# Nanobody substitutions against an Aureimonas phage tail assembly chaperone

The target is the phage tail assembly chaperone protein (E, or 41 or 14) from Aureimonas phyllosphaerae, or possibly one domain of it: MRIDFTRTLQSINGVPLALEVNEDGTVKTPATLGSVATTAVMAPRVVNGETQAASGPEALRALSLSLRIYEATEPLEITAEDVVYLKERIAEHWTLPIVVGRAWQMLEGA

The starting nanobody, numbered sequentially rather than by an antibody scheme: EVQLVESGGGVVQPGGSLRLSCVASRINFGLHGMAWYRQTPGNQRDWLATIQANGGALYADSVKGRFTVSRDNAKNTVYLQMNSLRPEDTALYYCRDGMLGYWGQGTLVTVSS

Here is the predicted structure of the unmutated complex.
């Protein structure tokens, strides 16, 4: 499945979701699928309010996938297994429905 | 421009407590992991604690059990509760935005007997 990780996440009204805004309130730095995904997989997991150490194999998987996403300038071919992994990690890390929902749409091909 | 403003530093006796605050502007705060660092003269900034967007907290071994990081997203604020302070905790304390990498200007903590 080919996924464009450079796509910006949109708010409900279609304006790019900001990470950072200018003084006039306009978007300075938009959230992208790549930034949201790589932040999630590189973060330690939290289970029942407790941060968990990553296993060596999971750390290697997360790093390898993040480097491919970070370096991609065109749609990236990823496996169905990696799509499921990204969706799981994104939902665990982010608490806002707009972030999780938009990222899941993009990972499902929408 | 993004500003991270630390406060709550001061002079305290060994065994004492302080609560540091860091207020962020111009970021969508709920999307950002935040971290605390400290620095002594002539040294690199040492990582102390991170609080993720989901509230998950991580600590350096040197402060685990004594320091607690927390956040209040409604106030765009991250906190560092520092208990059982020691003279070696004397440093300039910085807050950092983990998403975009911005630094605050720091707040001075002095632990003096």
């Amino acid at each position: 499945m080919r996924i464009d990780f450079t796509r910006t996440l949109q708010s409900i009204n279609g304006v790019p979701l900001a990470l950072e805004v200018n003084e006039d309130g306009t978007v300075k730095t938009p959230a992208t699928l790549g930034s949201v995904a790589t932040t999630a997989v590189m973060a330690p997991r939290v289970v029942n309010g407790e941060t968990q150490a990553a296993s060596g194999p999971e750390a290697l998987r997360a790093l390898s996938l993040s480097l491919r996403i970070y370096e991609a300038t065109e749609p990236l071919e990823i496996t169905a297994e990696d799509v499921v992994y990204l969706k799981e990690r994104i939902a665990e890390h982010w608490t806002l429905p707009i972030v999780v929902g938009r990222a899941w749409q993009m990972l499902e091909g929408a | 421009e993004v500003q991270l403003v630390e406060s709550g530093g001061g002079v305290v006796q060994p065994g004492g407590s302080l609560r540091l605050s860091c207020v962020a502007s111009r970021i969508n705060f709920g999307l950002h992991g935040m971290a605390w660092y400290r620095q002594t003269p002539g040294n690199q900034r040492d990582w102390l604690a991170t609080i993720q967007a989901n509230g998950g907290a991580l600590y350096a071994d040197s402060v685990k059990g004594r320091f607690t990081v927390s956040r209040d997203n409604a106030k765009n604020t991250v906190y560092l509760q520092m208990n059982s302070l020691r003279p070696e905790d004397t440093a300039l304390y910085y807050c950092r935005d983990g998403m975009l990498g911005y630094w605050g200007q720091g707040t001075l903590v002095t632990v003096s007997s």

All complexes here are computed models and all binding outcomes are predictions, not measurements.

## N28S, A53Y, N54L, G56H

In the binder's CDR1, Asn28 hydrogen-bonds to the backbone of target Ala18 and Leu19. In CDR2, Ala53 rests against target Trp94, Asn54 bonds to the backbone of target Glu92, and Gly56 grazes target Val46 and Thr51.

Predicted binding after these substitutions is much worse than that of the starting design, which remains the incumbent. The variant has no reliable placement. Three larger side chains may crowd CDR2, but no single cause can be isolated.

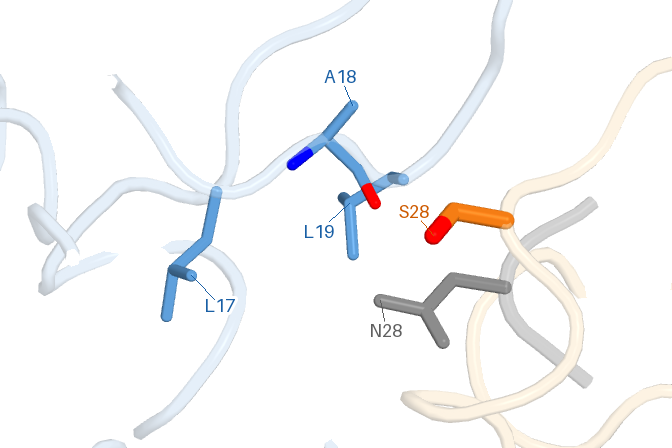
N28S beside target Leu17, Ala18 and Leu19, with the old side chain gray, the new one orange and target residues blue. Each close-up shows one of several predicted models, with close polar atoms joined by dashes; the description keeps to bonds found in a majority of the models.

## Y102Q

Binder Tyr102, in CDR3, lies against target Glu20 and hydrogen-bonds to it. According to the prediction, the Y102Q variant binds far worse than the incumbent, and no convincing complex emerges. Glutamine can also donate a hydrogen bond, so the reach and flat surface of the tyrosine probably matter.

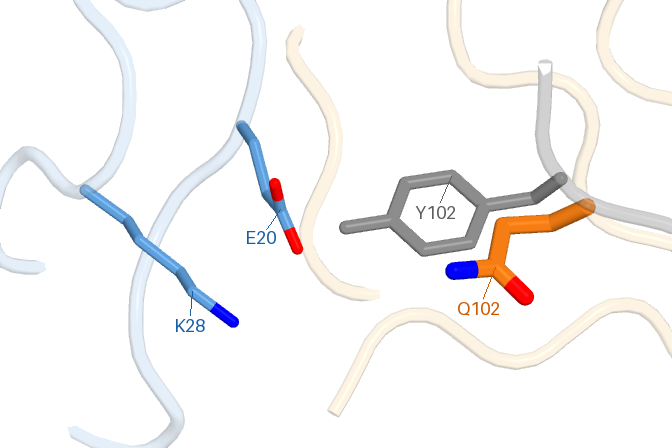
Y102Q with target Glu20 and Lys28.

## N54D, L58R, Y102W

Binder Asn54 bonds to the backbone of target Glu92, Leu58 in CDR2 touches target Pro44 and Thr51, and Tyr102 engages target Glu20. In the model, this combination seems to hurt binding badly. Its contacts are uncertain, but aspartate may be repelled by Glu92, arginine brings charge to a largely nonpolar contact, and tryptophan lacks the tyrosine hydroxyl.

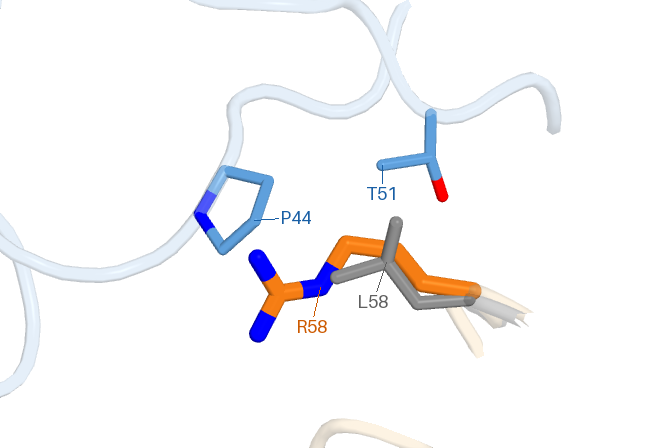
L58R, overlaid on the incumbent's pose, with target Pro44 and Thr51.

## G56S

Binder Gly56 only brushes target Val46 and Thr51. Next to the incumbent, the G56S variant is predicted to bind worse. It cannot be placed with confidence, so contacts offer no explanation, though a hydroxyl may be a poor neighbor for the nonpolar valine.

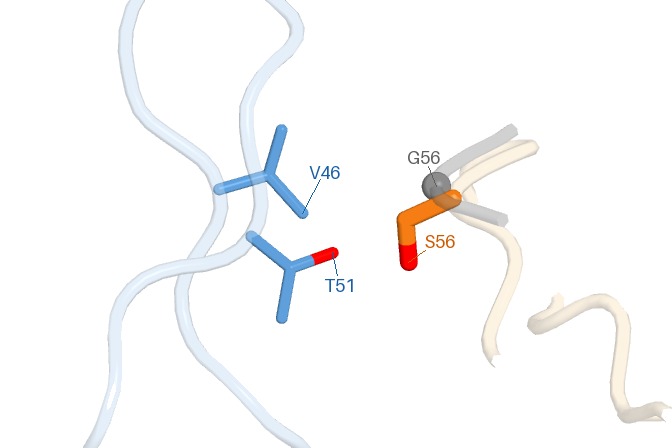
G56S with target Val46 and Thr51.

## A53V

Binder Ala53 offers just a methyl group to Trp94, in a target helix. Versus the incumbent, the A53V variant is expected to be the much stronger binder, and it becomes the new incumbent. Val53 keeps the Trp94 contact and also reaches target His93. The branched hydrophobic side chain probably fills space beside these rings that alanine leaves empty.

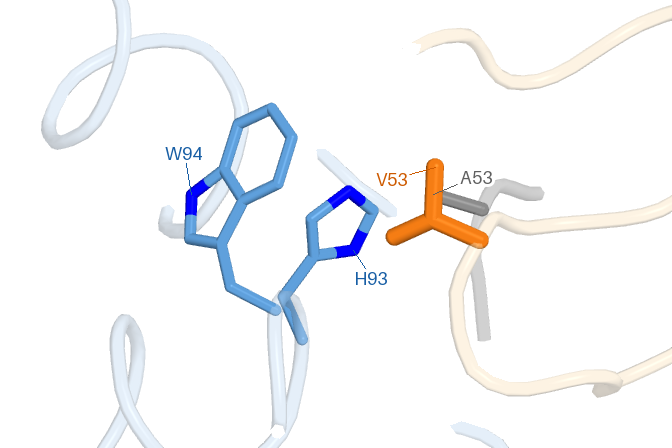
A53V with target His93 and Trp94.

## R26L, Q52L, N54G

In the incumbent's CDR1, Arg26 pairs its backbone with target Val21 and forms a salt bridge with target Glu23. In CDR2, Gln52 bonds to the backbone of target Pro44 and touches His93, while Asn54 now only skims target Glu92, His93 and Thr95.

Computed binding after these substitutions is far worse than that of the incumbent, with no dependable pose. The loss of polar side-chain contacts is a plausible cause.

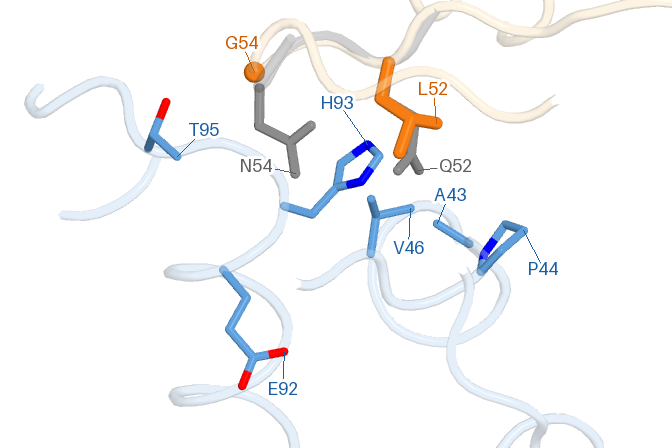
Q52L and N54G, overlaid on the incumbent's pose, with target Ala43, Pro44, Val46, Glu92, His93 and Thr95.

## R26L

This design changes only binder Arg26, the salt-bridge partner of target Glu23. According to the prediction, the R26L variant binds much worse than the incumbent, and its position on the target is unresolved. Leucine cannot pair with a charge, which may be costly in this background.

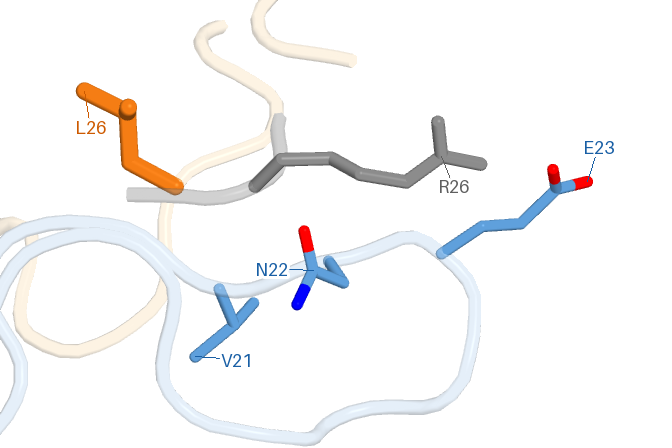
R26L, overlaid on the incumbent's pose, with target Val21, Asn22 and Glu23.

## R26I, N28W, L31T, V53S

Binder Arg26 and Asn28 hydrogen-bond along the target stretch from Ala18 to Val21. Binder Leu31 sits among target Leu17, Leu19 and Trp94, and Val53 meets target His93 and Trp94.

These substitutions seem to hurt predicted binding severely, and the model settles on no clear complex. Threonine and serine remove hydrophobic surface and tryptophan may be too bulky, but their effects cannot be separated.

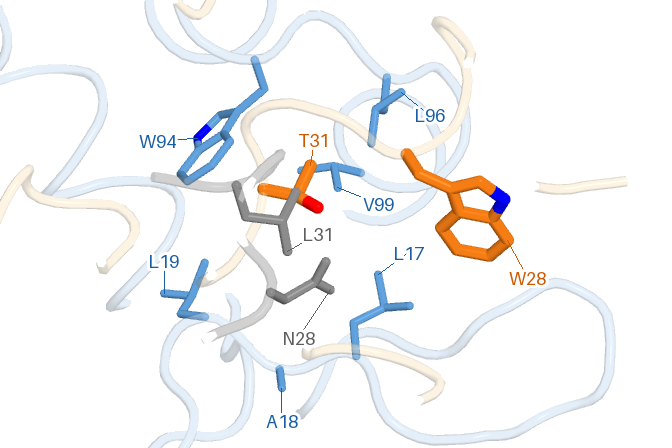
L31T and N28W with target Leu17, Ala18, Leu19, Trp94, Leu96 and Val99.

## N54G

Binder Asn54 makes only glancing contact with target Glu92, His93 and Thr95. Next to the incumbent, the N54G variant binds worse in the model. Gly54 stays loosely near His93 and Thr95, while binder Val53 loses its contact with His93. Glycine may loosen the loop that positions the valine.

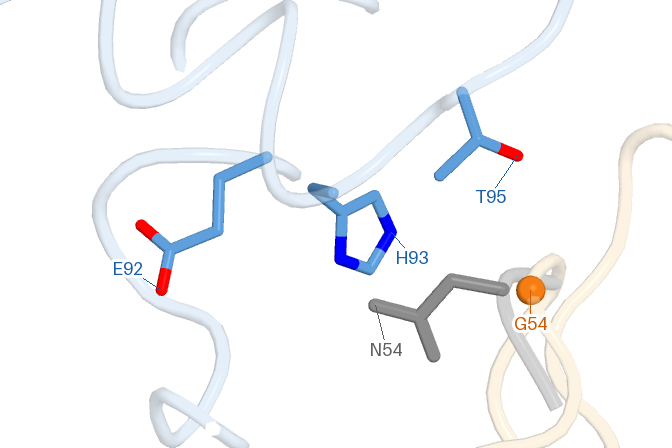
N54G with target Glu92, His93 and Thr95.

## R26L, G30E, M99L

Binder Arg26 pairs with target Glu23, Gly30 in CDR1 scarcely reaches target Leu96, and Met99 in CDR3 nestles among target Leu19, Thr39 and Trp94. Versus the incumbent, this variant is predicted to be the stronger binder, and all three substitutions are carried forward.

Leu26 keeps the backbone bond to target Val21 and lies against both Val21 and Glu23. Glu30 gains contact with Leu96, presumably through its methylene groups. Leu99 retains Leu19 and Thr39 but not Trp94, and binder Gln52 and Val53 lose contact with target His93. Since R26L alone is harmful, G30E, M99L or both apparently compensate for it.

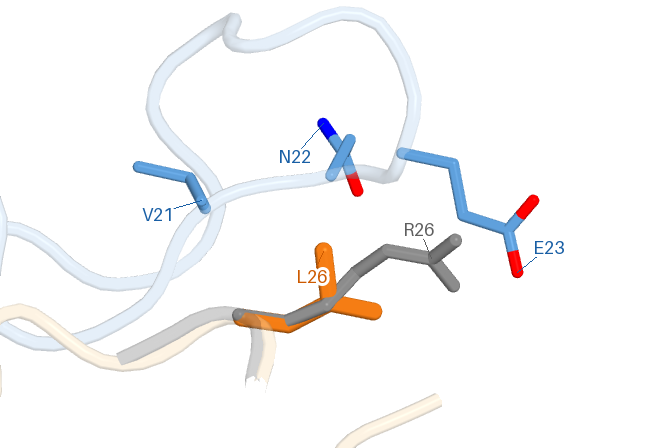
R26L with target Val21, Asn22 and Glu23.

## Q52L, N54G, G56A, A57T

In this incumbent's CDR2, Gln52 and Asn54 bond to the backbone of target Pro44 and Glu92, respectively. Gly56 grazes target Val46, and Ala57 has no consistent partner. Predicted binding after these substitutions is better than that of the incumbent, which this design replaces.

Ala56 now presses against Val46, and Thr57 forms a backbone hydrogen bond to target Thr51, while Leu52 and Gly54 touch the target only lightly. Contact with target Trp94 passes from binder Leu31 to Leu99. The gains on the target's strands may outweigh the lost bonds, though no substitution can be credited alone.

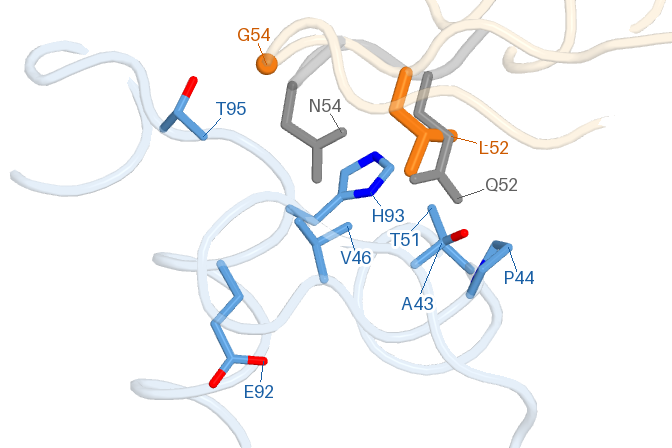
Q52L and N54G with target Ala43, Pro44, Val46, Thr51, Glu92, His93 and Thr95.

## L100M

Binder Leu100, in CDR3, leans on target Glu20. According to the prediction, the L100M variant binds worse than the incumbent. Met100 hardly meets Glu20, and neighboring Leu99 loses target Trp94. The branched leucine may hold this part of CDR3 in place better than flexible methionine does.

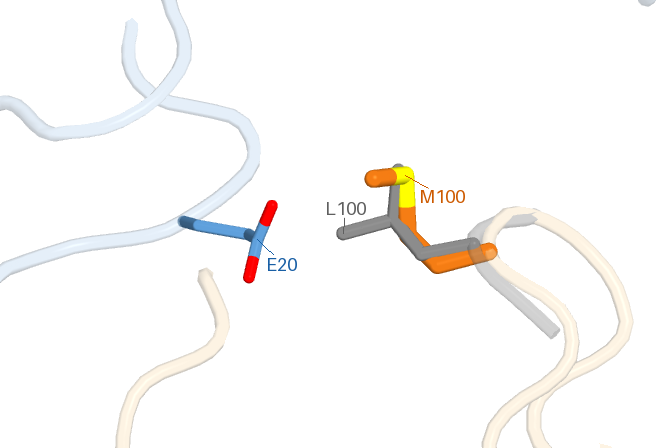
L100M with target Glu20.

## L31Y

Binder Leu31 fits against target Leu17 and Leu19. In the model, L31Y seems to hurt binding greatly. Tyr31 keeps Leu19 but trades Leu17 for target Leu96 and Val99. Binder Asn28 no longer fits closely against Leu19, and binder Glu30 loses Leu96. The ring is probably too large, making its contacts at its neighbors' expense.

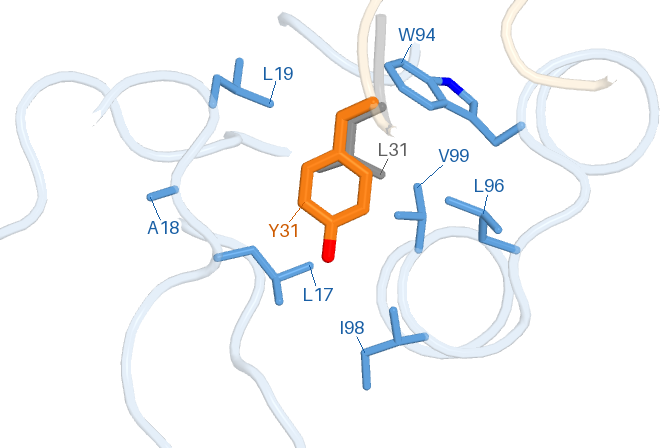
L31Y with target Leu17, Ala18, Leu19, Trp94, Leu96, Ile98 and Val99.

## L26Y, H32F, L52Q, Y102E

Binder Leu26 contacts target Val21 and Glu23, and His32 in CDR1 bonds to the backbone of target Leu19. Leu52 sits loosely near target Pro44, and Tyr102 bonds to target Glu20.

Next to the incumbent, this variant is expected to bind far worse, and it has no trustworthy pose. Among the likely causes, phenylalanine cannot make the histidine's hydrogen bond, and Glu102 would set a like charge beside Glu20.

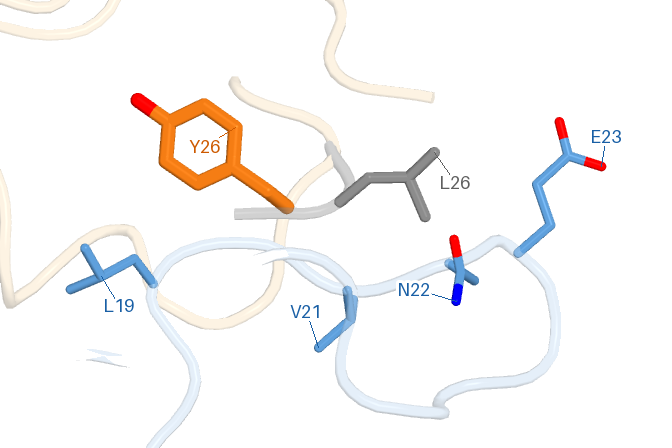
L26Y, overlaid on the incumbent's pose, with target Leu19, Val21, Asn22 and Glu23.

## L52F, L99P, Y102F

Binder Leu52 skims target Pro44, Val46, Thr51 and His93. Leu99 contacts target Leu19, Thr39 and Trp94, and Tyr102 holds target Glu20. Versus the incumbent, this variant is computed to be the much weaker binder.

Phe52 makes firmer contact with Pro44 and His93, but Pro99 merely brushes Leu19, and Phe102, lacking a hydroxyl, only grazes Glu20. The CDR3 losses appear to outweigh anything gained in CDR2.

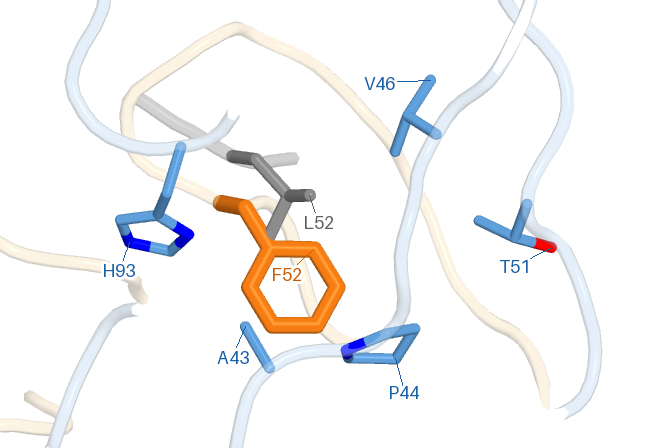
L52F with target Ala43, Pro44, Val46, Thr51 and His93.

## L99V

Binder Leu99 spans target Leu19, Thr39 and Trp94. Modeled binding after L99V is worse than that of the incumbent. The valine retains only Leu19. It is still hydrophobic but one carbon shorter, which suggests that this position needs enough length to reach the helical Thr39 and Trp94.

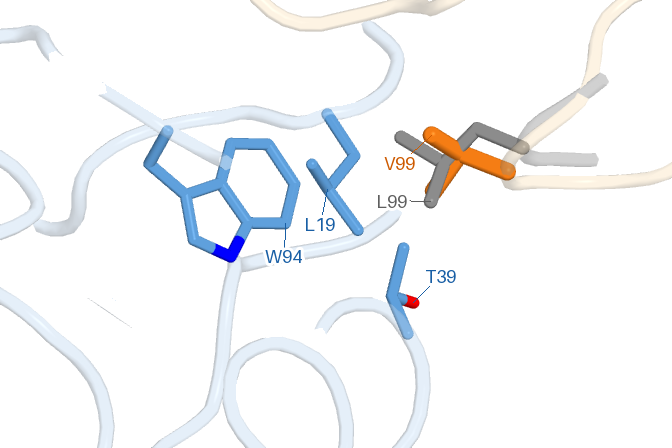
L99V with target Leu19, Thr39 and Trp94.

## H32D, T57S, L58I, Y102W

Binder His32, Thr57 and Tyr102 hydrogen-bond to target Leu19, Thr51 and Glu20, respectively, and Leu58 rests on target Pro44 and Thr51. According to the prediction, this variant binds much worse than the incumbent, with no well-defined complex. T57S and L58I are conservative, so the likelier causes are a charge beside hydrophobic Leu19 and the loss of the tyrosine.

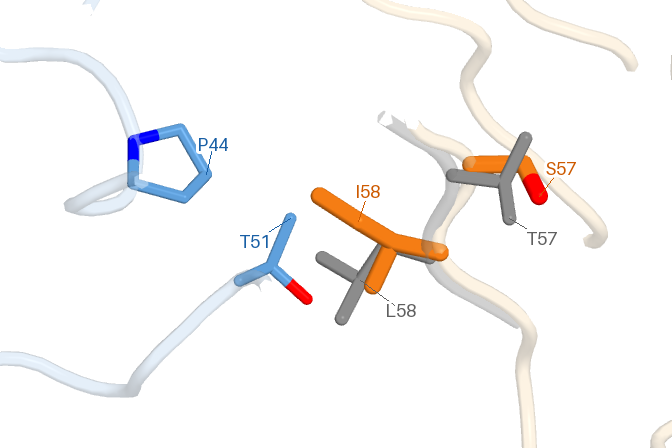
L58I and T57S, overlaid on the incumbent's pose, with target Pro44 and Thr51.

## L52W, A56H, L99Q, Y102K

Binder Leu52 lies loosely by target Pro44 and His93, and Ala56 meets target Val46. Leu99 contacts target Leu19, Thr39 and Trp94, and Tyr102 bonds to target Glu20. Together these substitutions seem to hurt predicted binding sharply.

Trp52 covers target Ala43, Pro44 and His93, and His56 touches target Val46 and Gly49. Gln99 keeps Leu19 and hydrogen-bonds to Thr39 but loses Trp94. Lys102 finds no stable partner, although its charge complements Glu20. Extra CDR2 contact again seems unable to make up for a weakened CDR3.

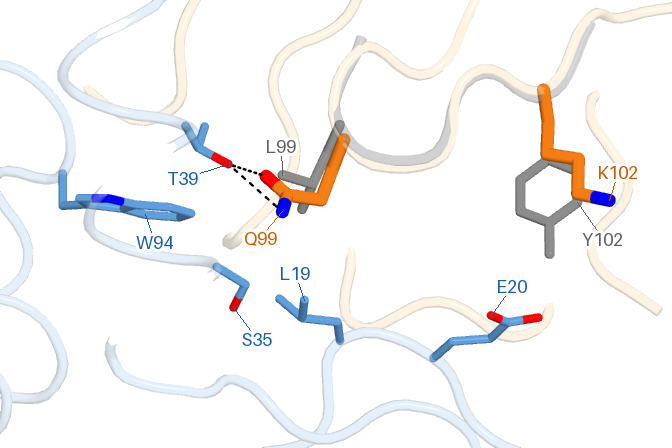
L99Q and Y102K with target Leu19, Glu20, Ser35, Thr39 and Trp94.

## N28T, V53E, Y102D

Binder Asn28 bonds to the backbone of target Ala18 and Leu19, Val53 touches target Trp94, and Tyr102 engages target Glu20. Next to the incumbent, this variant is predicted to bind far worse, and its placement is uncertain. Threonine may miss the bond to Ala18, glutamate puts charge into a hydrophobic contact, and aspartate probably repels Glu20.

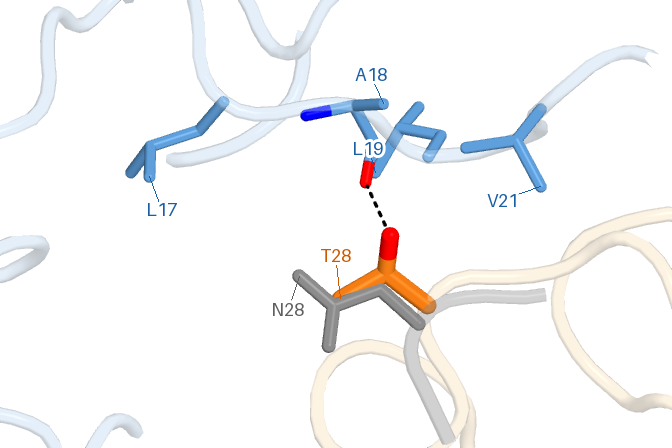
N28T with target Leu17, Ala18, Leu19 and Val21.

## Final design: R26L, G30E, Q52L, A53V, N54G, G56A, A57T, M99L

The best design has a confidently modeled interface and is predicted to bind far better than the starting nanobody.

Its sequence: EVQLVESGGGVVQPGGSLRLSCVASLINFELHGMAWYRQTPGNQRDWLATILVGGATLYADSVKGRFTVSRDNAKNTVYLQMNSLRPEDTALYYCRDGLLGYWGQGTLVTVSS

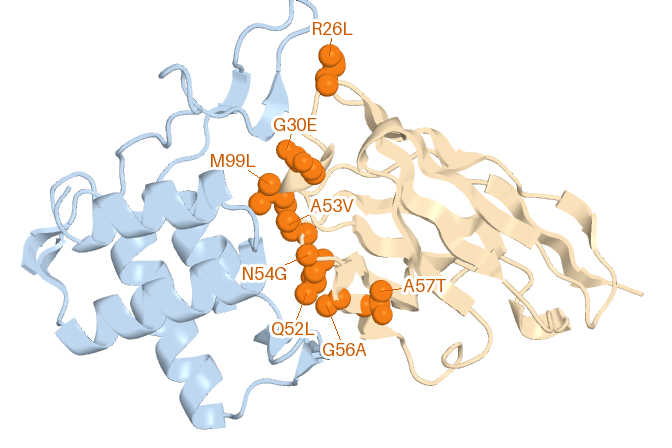
The final complex, with the target pale blue, the binder pale orange and side chains that differ from the start as orange spheres.

## What this target wants from a binder

The predictions favor a binder that grips the target from Leu17 to Glu23. In CDR1, Asn28, His32 and the backbone of residue 26 hydrogen-bond to the target's main chain, and position 31 prefers leucine to the bulkier tyrosine. Binder Val2, Leu100 and Tyr102 surround target Glu20. Position 102 appears to need both ring and hydroxyl: every design that replaces the tyrosine fares much worse, although only Y102Q is tested alone.

Around target Trp94, the models favor moderately sized aliphatic side chains, with valine over alanine at binder position 53 and leucine over valine at 99. Binder Ala56, Thr57 and Leu58 extend the interface across target Pro44, Val46 and Thr51.

The predictions argue against serine at 56, methionine at 100, and trading CDR3 contacts for large rings at 52. They also caution against making R26L or N54G alone, since each lowers predicted binding by itself and enters the best design only alongside other substitutions.